Eighteen-residue stretches aside, a minibinder for prefoldin subunit 6

The target was prefoldin subunit 6 from Pentapetalae, possibly just one domain of it: MASSAGLRELQRDLENKANDLSKLQKDISKNHQIRKKYTIQLGENELVLKELDLLNEDANVYKLIGPVLVKQDMAEANANVKKRIEYISAELLL

The starting design was an 81-residue minibinder: SDDDDDDAFMIVILPDDLSPEIEEIIVEIIQEVIEEAIILELESDEELAEAIEEALRENGLNYEVEITEGGRFMFVRPESQ

In silico complex, binder last:
Amino acid sequence: MASSAGLRELQRDLENKANDLSKLQKDISKNHQIRKKYTIQLGENELVLKELDLLNEDANVYKLIGPVLVKQDMAEANANVKKRIEYISAELLL
Amino acid sequence: SDDDDDDAFMIVILPDDLSPEIEEIIVEIIQEVIEEAIILELESDEELAEAIEEALRENGLNYEVEITEGGRFMFVRPESQ
């Protein structure tokens, strides 16, 4: 019962919806990659924080800037890691 | 996106029971290897870690070097038996 003009209009609508779906699928894939990156970084920072907590105050922690190692106090190292955990955690919850 | 990430630094964690003399030697070796890696434009964290391990071994220091997947932390640990 559908006319040829009606059939072509339905085909055009189907193509538009397929294109929309493809774009959404790409956006979802990109979001998954970004979240995977942040999940890896979060686990890394949490592991390091646990290891820093197990070290005594005299632990030998350095910051590498270019080819130069600069000794850091434990409080500064801890604060930097906690700040990164806080940032990454917030990004993952959005 | 964030220009504050121009601060491309790594946190390096050495064992906590090093004598000051050994600590200084390890620091010096790491700095020399990294300086050379910059000159040679090495970008692989795996190759850098292996280069540091080899340089330490050449100086009689048996330590494992691990750089985390994100490239932000380096651990120097005594080599396990």

The binder's first strand paired with a target strand, its Met10, Val12 and Leu14 making backbone hydrogen bonds to target Leu64, Tyr62 and Asn60. Its first helix lay over target Tyr62 and Gly66 to Leu69, while a later loop and the third strand met a target helix at Glu44, Val48 and Glu51. All structures and binding changes here came from computation, not from experiment.

Each step was built on the best design so far, called the parent sequence. Replacements are always in the binder, and target residues are labelled as such.

Step 1. I13L, L14F, E35D and E69R came together. Ile13 had grazed the target around Leu52 and Val61, Leu14 had met target Asn60 and Tyr62, Glu35 had touched target Pro67, and Glu69's backbone had bonded to target Glu44. Predicted binding deteriorated versus the parent sequence. No reliable placement emerged, so no single replacement could be blamed.

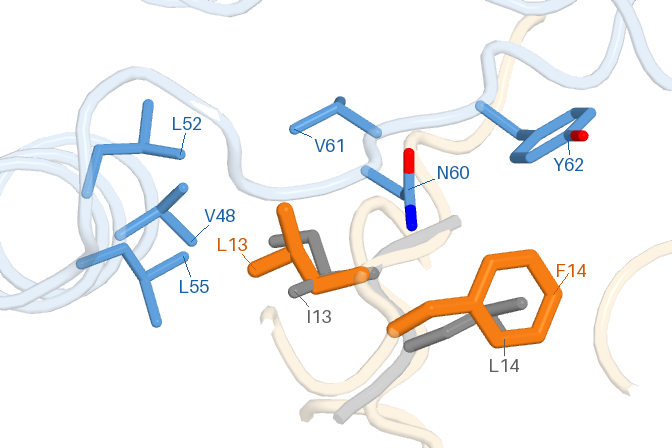
I13L and L14F near target Leu52, Asn60, Val61 and Tyr62, with old side chains gray, new ones orange and target residues blue. Dashes in these pictures mark polar contacts in a single prediction; the discussion ignores those that don't recur across predictions.

Step 2. Next were I11M, D16P, I34V and I38R. Ile11 had leaned on target Lys63, Asp16 had brushed target Leu55 and its neighbours, Ile34 had covered target Leu64 and Pro67, and Ile38 target Gly66 and Pro67. In silico, this looked like an upgrade. Met11 reached target Val61, Ala77 and Val81, and Pro16 rested on target Leu55 and Asp58. Val34 kept both partners, and Arg38 only target Gly66. Better nonpolar contact may have helped, though no replacement was isolated. All four were carried forward.

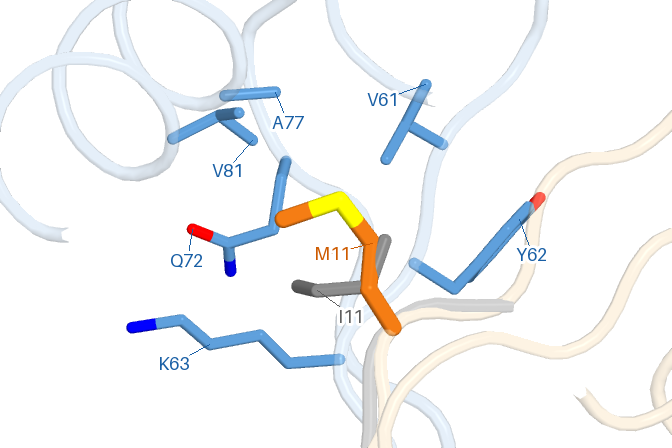
I11M with target Val61, Lys63, Ala77 and Val81.

Step 3. V12Y changed a residue that paired with target Tyr62 and touched target Leu69. All told, the variant was predicted to bind more weakly. Tyr12 kept both interactions, but Met11 lost target Val81 and Val34 lost target Leu64, suggesting that the bulky ring disturbed the surrounding fit.

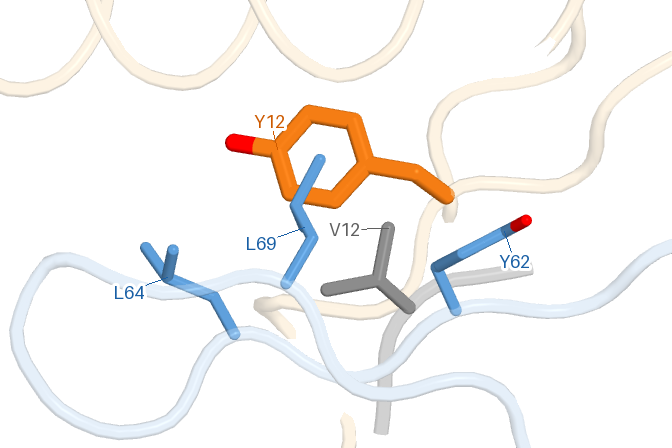
V12Y with target Tyr62, Leu64 and Leu69.

Step 4. P15H replaced a proline that only grazed target Asn60. The variant came out at parity in predicted affinity. His15 bonded to that asparagine through its backbone, which needs no particular side chain. The parent sequence was kept.

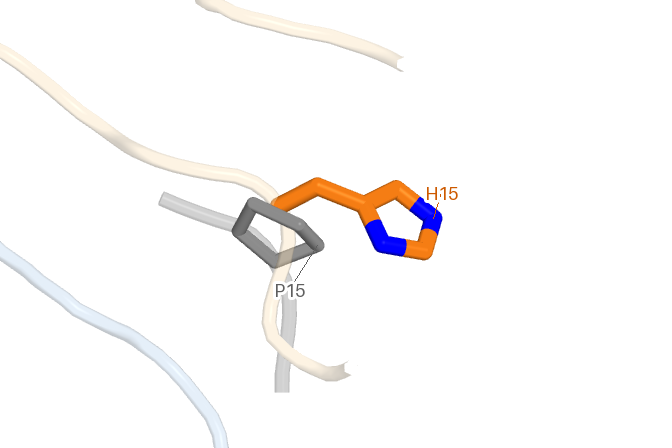
P15H, with no target residue close enough to be drawn.

Step 5. I13P, T68D, E69Q and F73L were combined. Ile13 had touched target Leu52 and Val61, Thr68 and Glu69 had bonded to target Glu44, and Phe73 had covered target Glu44, Asn45 and Val48. Computed binding deteriorated sharply, and no dependable complex was found. Proline tends to disrupt strands and Asp68 could repel the target glutamate, but these effects were not separated.

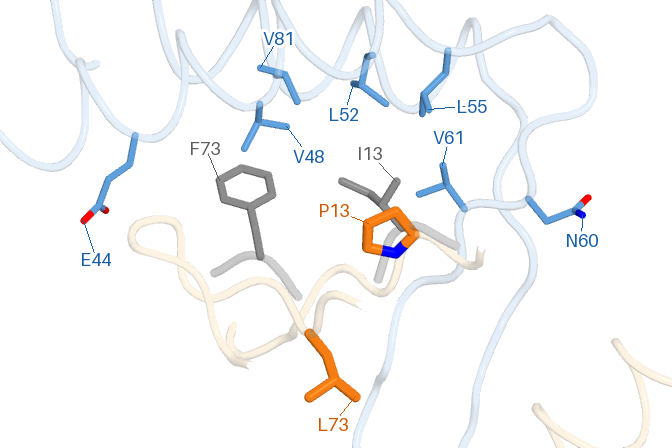
I13P and F73L with target Glu44, Val48, Leu52 and Val61.

Step 6. Q31D was paired with R38S. Gln31 had lain against target Val68 and Leu69, bonding to the latter's backbone, and Arg38 had touched target Gly66. The prediction looked like a wash. Asp31 preserved the glutamine's contacts and Ser38 made no lasting ones, so Arg38's contact probably mattered little. Neither was kept.

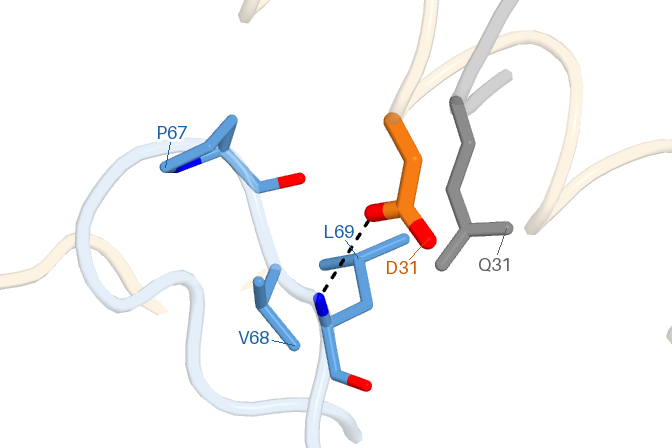
Q31D with target Pro67, Val68 and Leu69.

Step 7. D2Q came with R72N. Asp2 had no lasting partner, while Arg72 had touched target Gln41 and sat near the like-charged target Arg84. Overall, the variant was predicted to bind more strongly. Asn72 hydrogen-bonded to target Asn45 and Arg84, Gly70 gained a backbone bond to target Gln41, and Phe73 reached target Val81. Trading repulsion for hydrogen bonds was the likely reason, although Gln2, still out of contact, was not tested separately. Both joined the parent sequence.

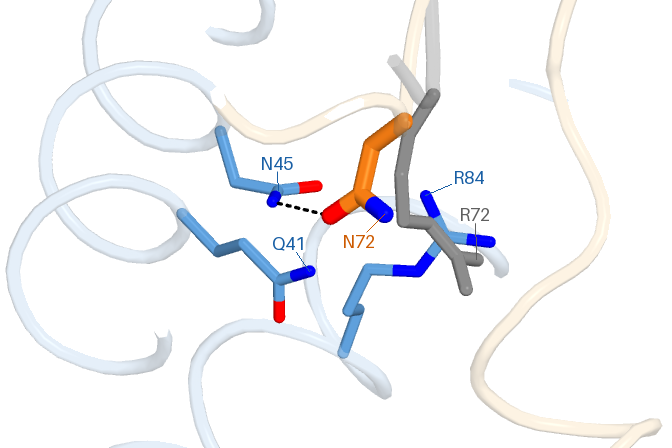
R72N with target Gln41, Asn45 and Arg84.

Step 8. F73L, by itself, replaced the ring lying across target Glu44, Asn45, Val48 and Val81. The result was a large loss in predicted affinity. Leu73 found no stable contact, the binder moved, and Thr68 let go of target Glu44. The broad, flat ring apparently anchored this region in a way that leucine could not.

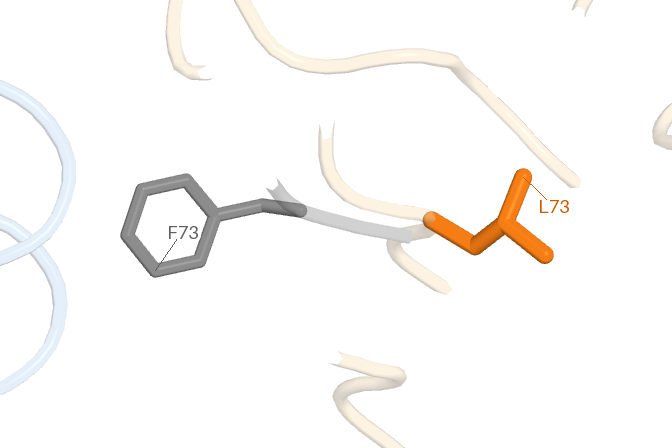
F73L with the old binder laid onto the new pose and no target residue near enough to draw.

Step 9. G70R was tried with F73L. Gly70's backbone had bonded to target Gln41 and Glu44, beside Phe73's patch around target Val48. Modelled binding fell far below the parent sequence. The binder was displaced, with Arg70 forming a salt bridge to target Glu51 and Leu73 again disengaged. The new ion pair evidently did not make up for the missing ring.

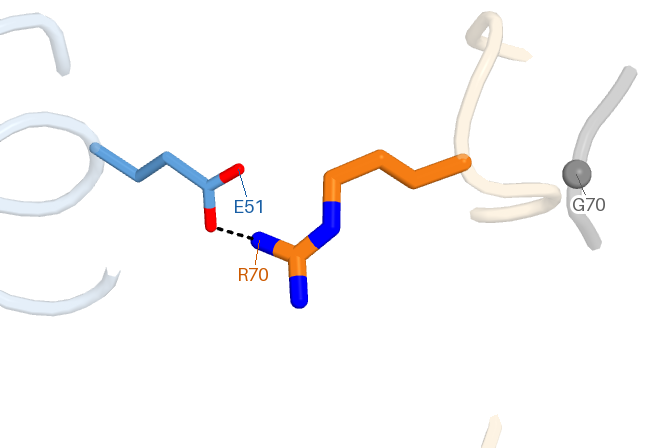
G70R with target Glu51, the old binder laid onto the new pose.

Step 10. E28R and G70R changed a glutamate with no regular target partner and the glycine bonded to target Gln41 and Glu44. Checked computationally, the pair looked like a major downgrade. Arg28 stayed clear of the target. Arg70 touched target Glu44 without the glycine's backbone bonds, and Asn72 lost target Gln41 and Asn45. The loop may have had no room for arginine, though E28R could also have contributed.

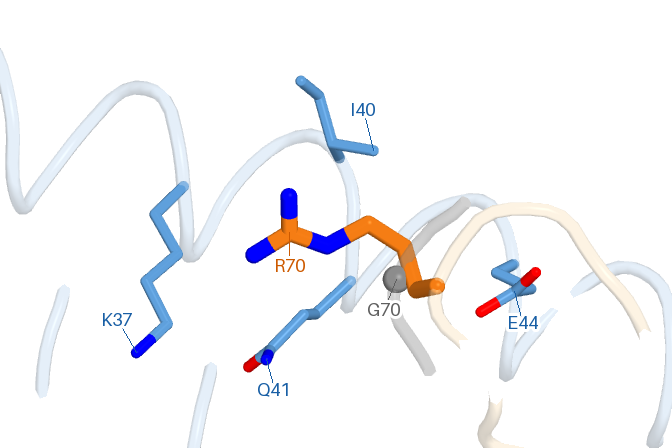
G70R with target Lys37, Ile40, Gln41 and Glu44.

Step 11. E69V replaced a glutamate that rested on target Ile40 and bonded through its backbone to target Glu44. On balance, this variant was predicted to bind more strongly, and it became the parent sequence. Val69 kept both interactions, while Phe9 and Met11 shed some, so the contacts alone did not explain the gain. Plausibly, a small nonpolar group suited the target isoleucine and removed a negative charge near the target glutamate. The earlier arginine and glutamine here were confounded by other replacements.

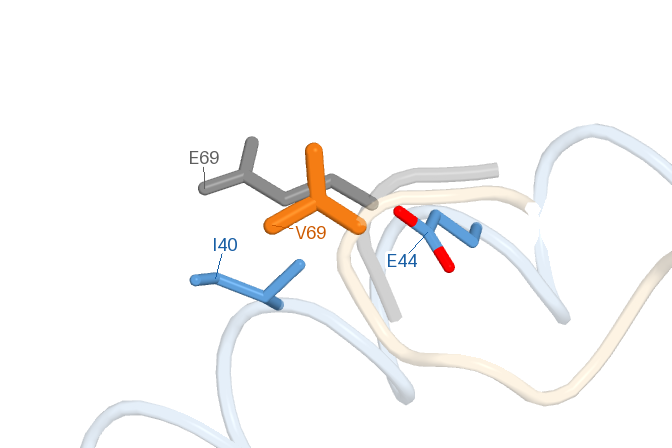
E69V with target Ile40 and Glu44.

Step 12. T68S and F73Y altered the threonine bonded to target Glu44 and the ring spanning target Glu44 to Val81. Predicted affinity showed a loss. Ser68 only skimmed target Glu44. Tyr73 bonded to target Asn45 and Arg84, but Asn72 lost target Gln41 and Asn45. The added hydroxyl may have competed with Asn72, or the threonine's methyl may have been missed.

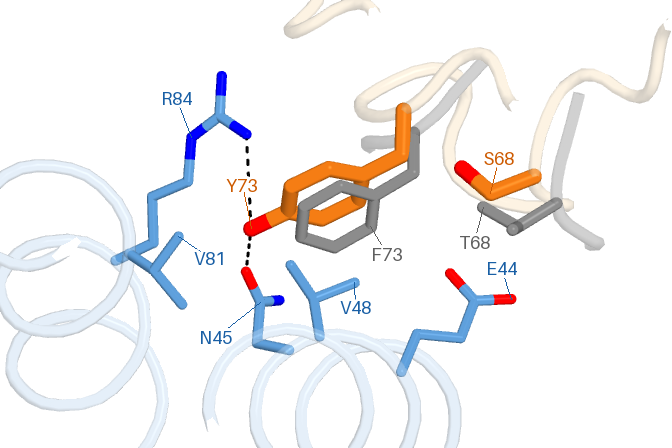
F73Y and T68S with target Glu44, Asn45, Val48, Val81 and Arg84.

Step 13. D7M, F9M, M11F and E23I went in together. Asp7 had been free, Phe9 had touched target Asn80 and Arg84, and Met11 target Ala77 and Asn80. Glu23 had hydrogen-bonded to target Tyr62 and formed a salt bridge with target Lys71. Predicted binding deteriorated greatly. In a repositioned binder, Met7 reached target Gln41 and Phe11 met target Val48, Ala77 and Val81, but Met9 disengaged and Ile23 lost the polar links. Extra hydrophobic contact seemed not to cover those losses.

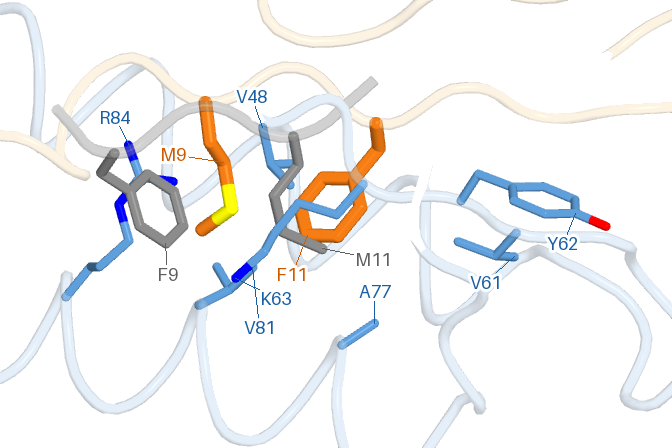
M11F and F9M with target Val48, Lys63, Ala77, Val81 and Arg84.

Step 14. This set was M10L, L14Y, N72M and F73Y. Met10 and Leu14 had paired with target Leu64 and Asn60, Asn72 had bonded to target Asn45 and Arg84, and Phe73 had covered target Val48 and Val81. In silico, it looked like a severe downgrade. The binder slid, Leu10 meeting target Lys63 and Tyr14 target Glu51 and Leu55, while Met72 lost target Asn45 and Tyr73 bonded to it. Losing the original strand pairing probably hurt, but the responsible replacement was unclear.

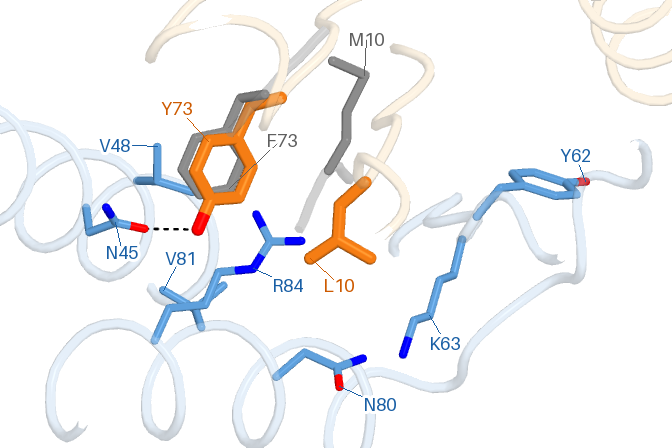
F73Y and M10L with target Asn45, Val48, Lys63 and Val81.

Step 15. T68K alone replaced the threonine that touched and hydrogen-bonded to target Glu44. The variant was predicted to bind far more weakly. Lys68 paired with target Glu51 instead, and Val34 lost target Leu64 and Pro67. Given the serine and aspartate variants too, a compact, branched hydrogen-bonding residue seemed to suit this spot better than a complementary charge.

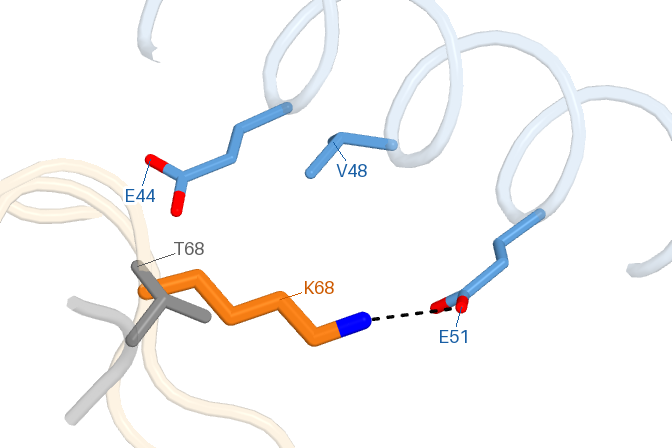
T68K with target Glu44, Val48 and Glu51.

Step 16. G70R was tested alone, removing the glycine whose backbone held target Gln41 and Glu44. Predicted affinity dropped. The binder settled differently, with Arg70 lying along target Glu44, Leu47 and Val48 and forming a salt bridge to target Glu51. Every Arg70 variant had lost the backbone bonds, suggesting that they depended on glycine's small size or flexibility.

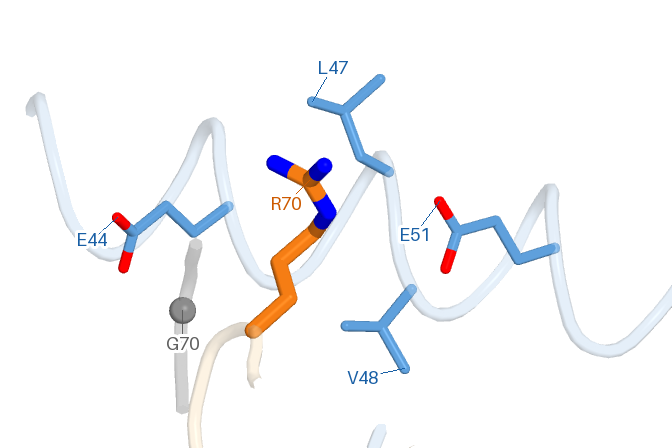
G70R with target Glu44, Leu47, Val48 and Glu51, the old binder laid onto the new pose.

Step 17. Q31E accompanied L40E. Gln31 had engaged target Val68 and Leu69, and Leu40 had no consistent target contact. Computed binding deteriorated steeply versus the parent sequence. Glu31 kept the same contacts and Glu40 made none, yet the distant Thr68 lost target Glu44. The local contacts did not explain this. Since aspartate had been tolerated at position 31, an effect of L40E on the binder's own fold was one possibility.

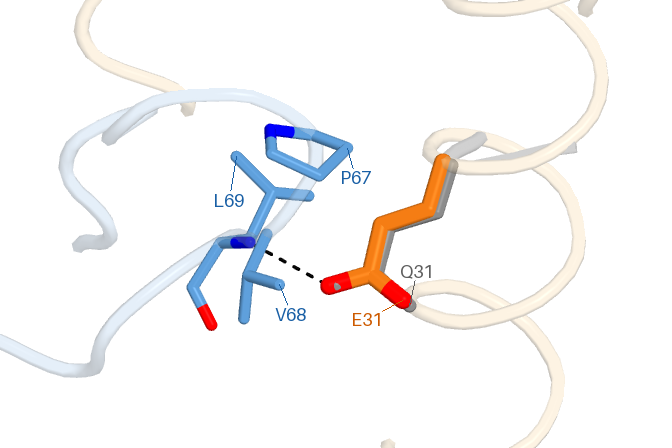
Q31E with target Pro67, Val68 and Leu69, the old binder laid onto the new pose.

Step 18. F9I, D17G, I30T and F73I were combined. Phe9 had touched target Asn80 and Arg84, Asp17 had grazed target Asn60, Ile30 had met target Leu69, and Phe73 had spanned target Glu44 to Val81. The computed result looked like a downgrade. The binder moved, leaving Ile9 on target Lys63 and Ile73 on target Val48 and Glu51. Thr30 kept its partner and Gly17 had none. Losing the ring at 73 was a likely contributor, as in step 8.

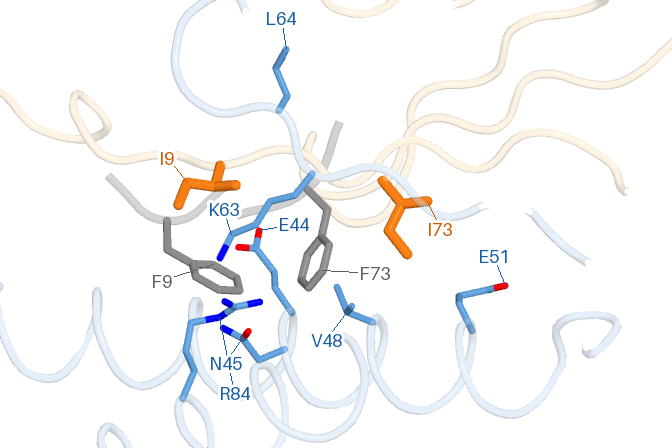
F73I and F9I with target Glu44, Val48, Glu51, Lys63 and Arg84.

The best design came from step 11 and carried D2Q, I11M, D16P, I34V, I38R, E69V and R72N. It was predicted to bind far better than the start, with a confidently modelled interface.

Its sequence was: SQDDDDDAFMMVILPPDLSPEIEEIIVEIIQEVVEEARILELESDEELAEAIEEALRENGLNYEVEITVGGNFMFVRPESQ

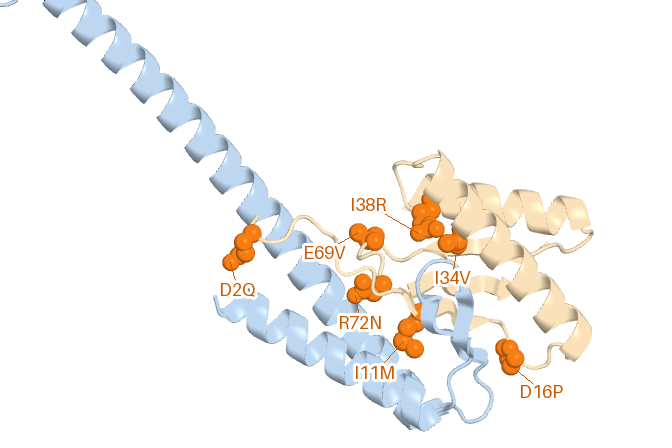
The final complex, with the target pale blue, the binder pale orange and side chains that differ from the start as orange spheres.

For this target, the predictions favored a strand pairing through binder positions 10, 12 and 14 with target Leu64, Tyr62 and Asn60, with valine rather than tyrosine at 12. The best design backed this with Phe9 and Met11 against target Ala77, Asn80 and Arg84, nonpolar residues at 27, 30 and 34 over target Leu64, Pro67 and Leu69, and Glu23 linking target Tyr62 and Lys71. Those supporting choices were not tested individually.

The clearest preferences lay against the target helix around Glu44. The predictions favored threonine at binder position 68, a small nonpolar residue at 69, glycine at 70, a neutral hydrogen-bonding asparagine at 72, and phenylalanine at 73 over target Val48 and Val81. They argued against shrinking that ring, placing a positive charge beside target Arg84, or putting long basic side chains at 68 or 70, where salt bridges to target Glu51 came at the expense of the hydrogen bonds to target Glu44.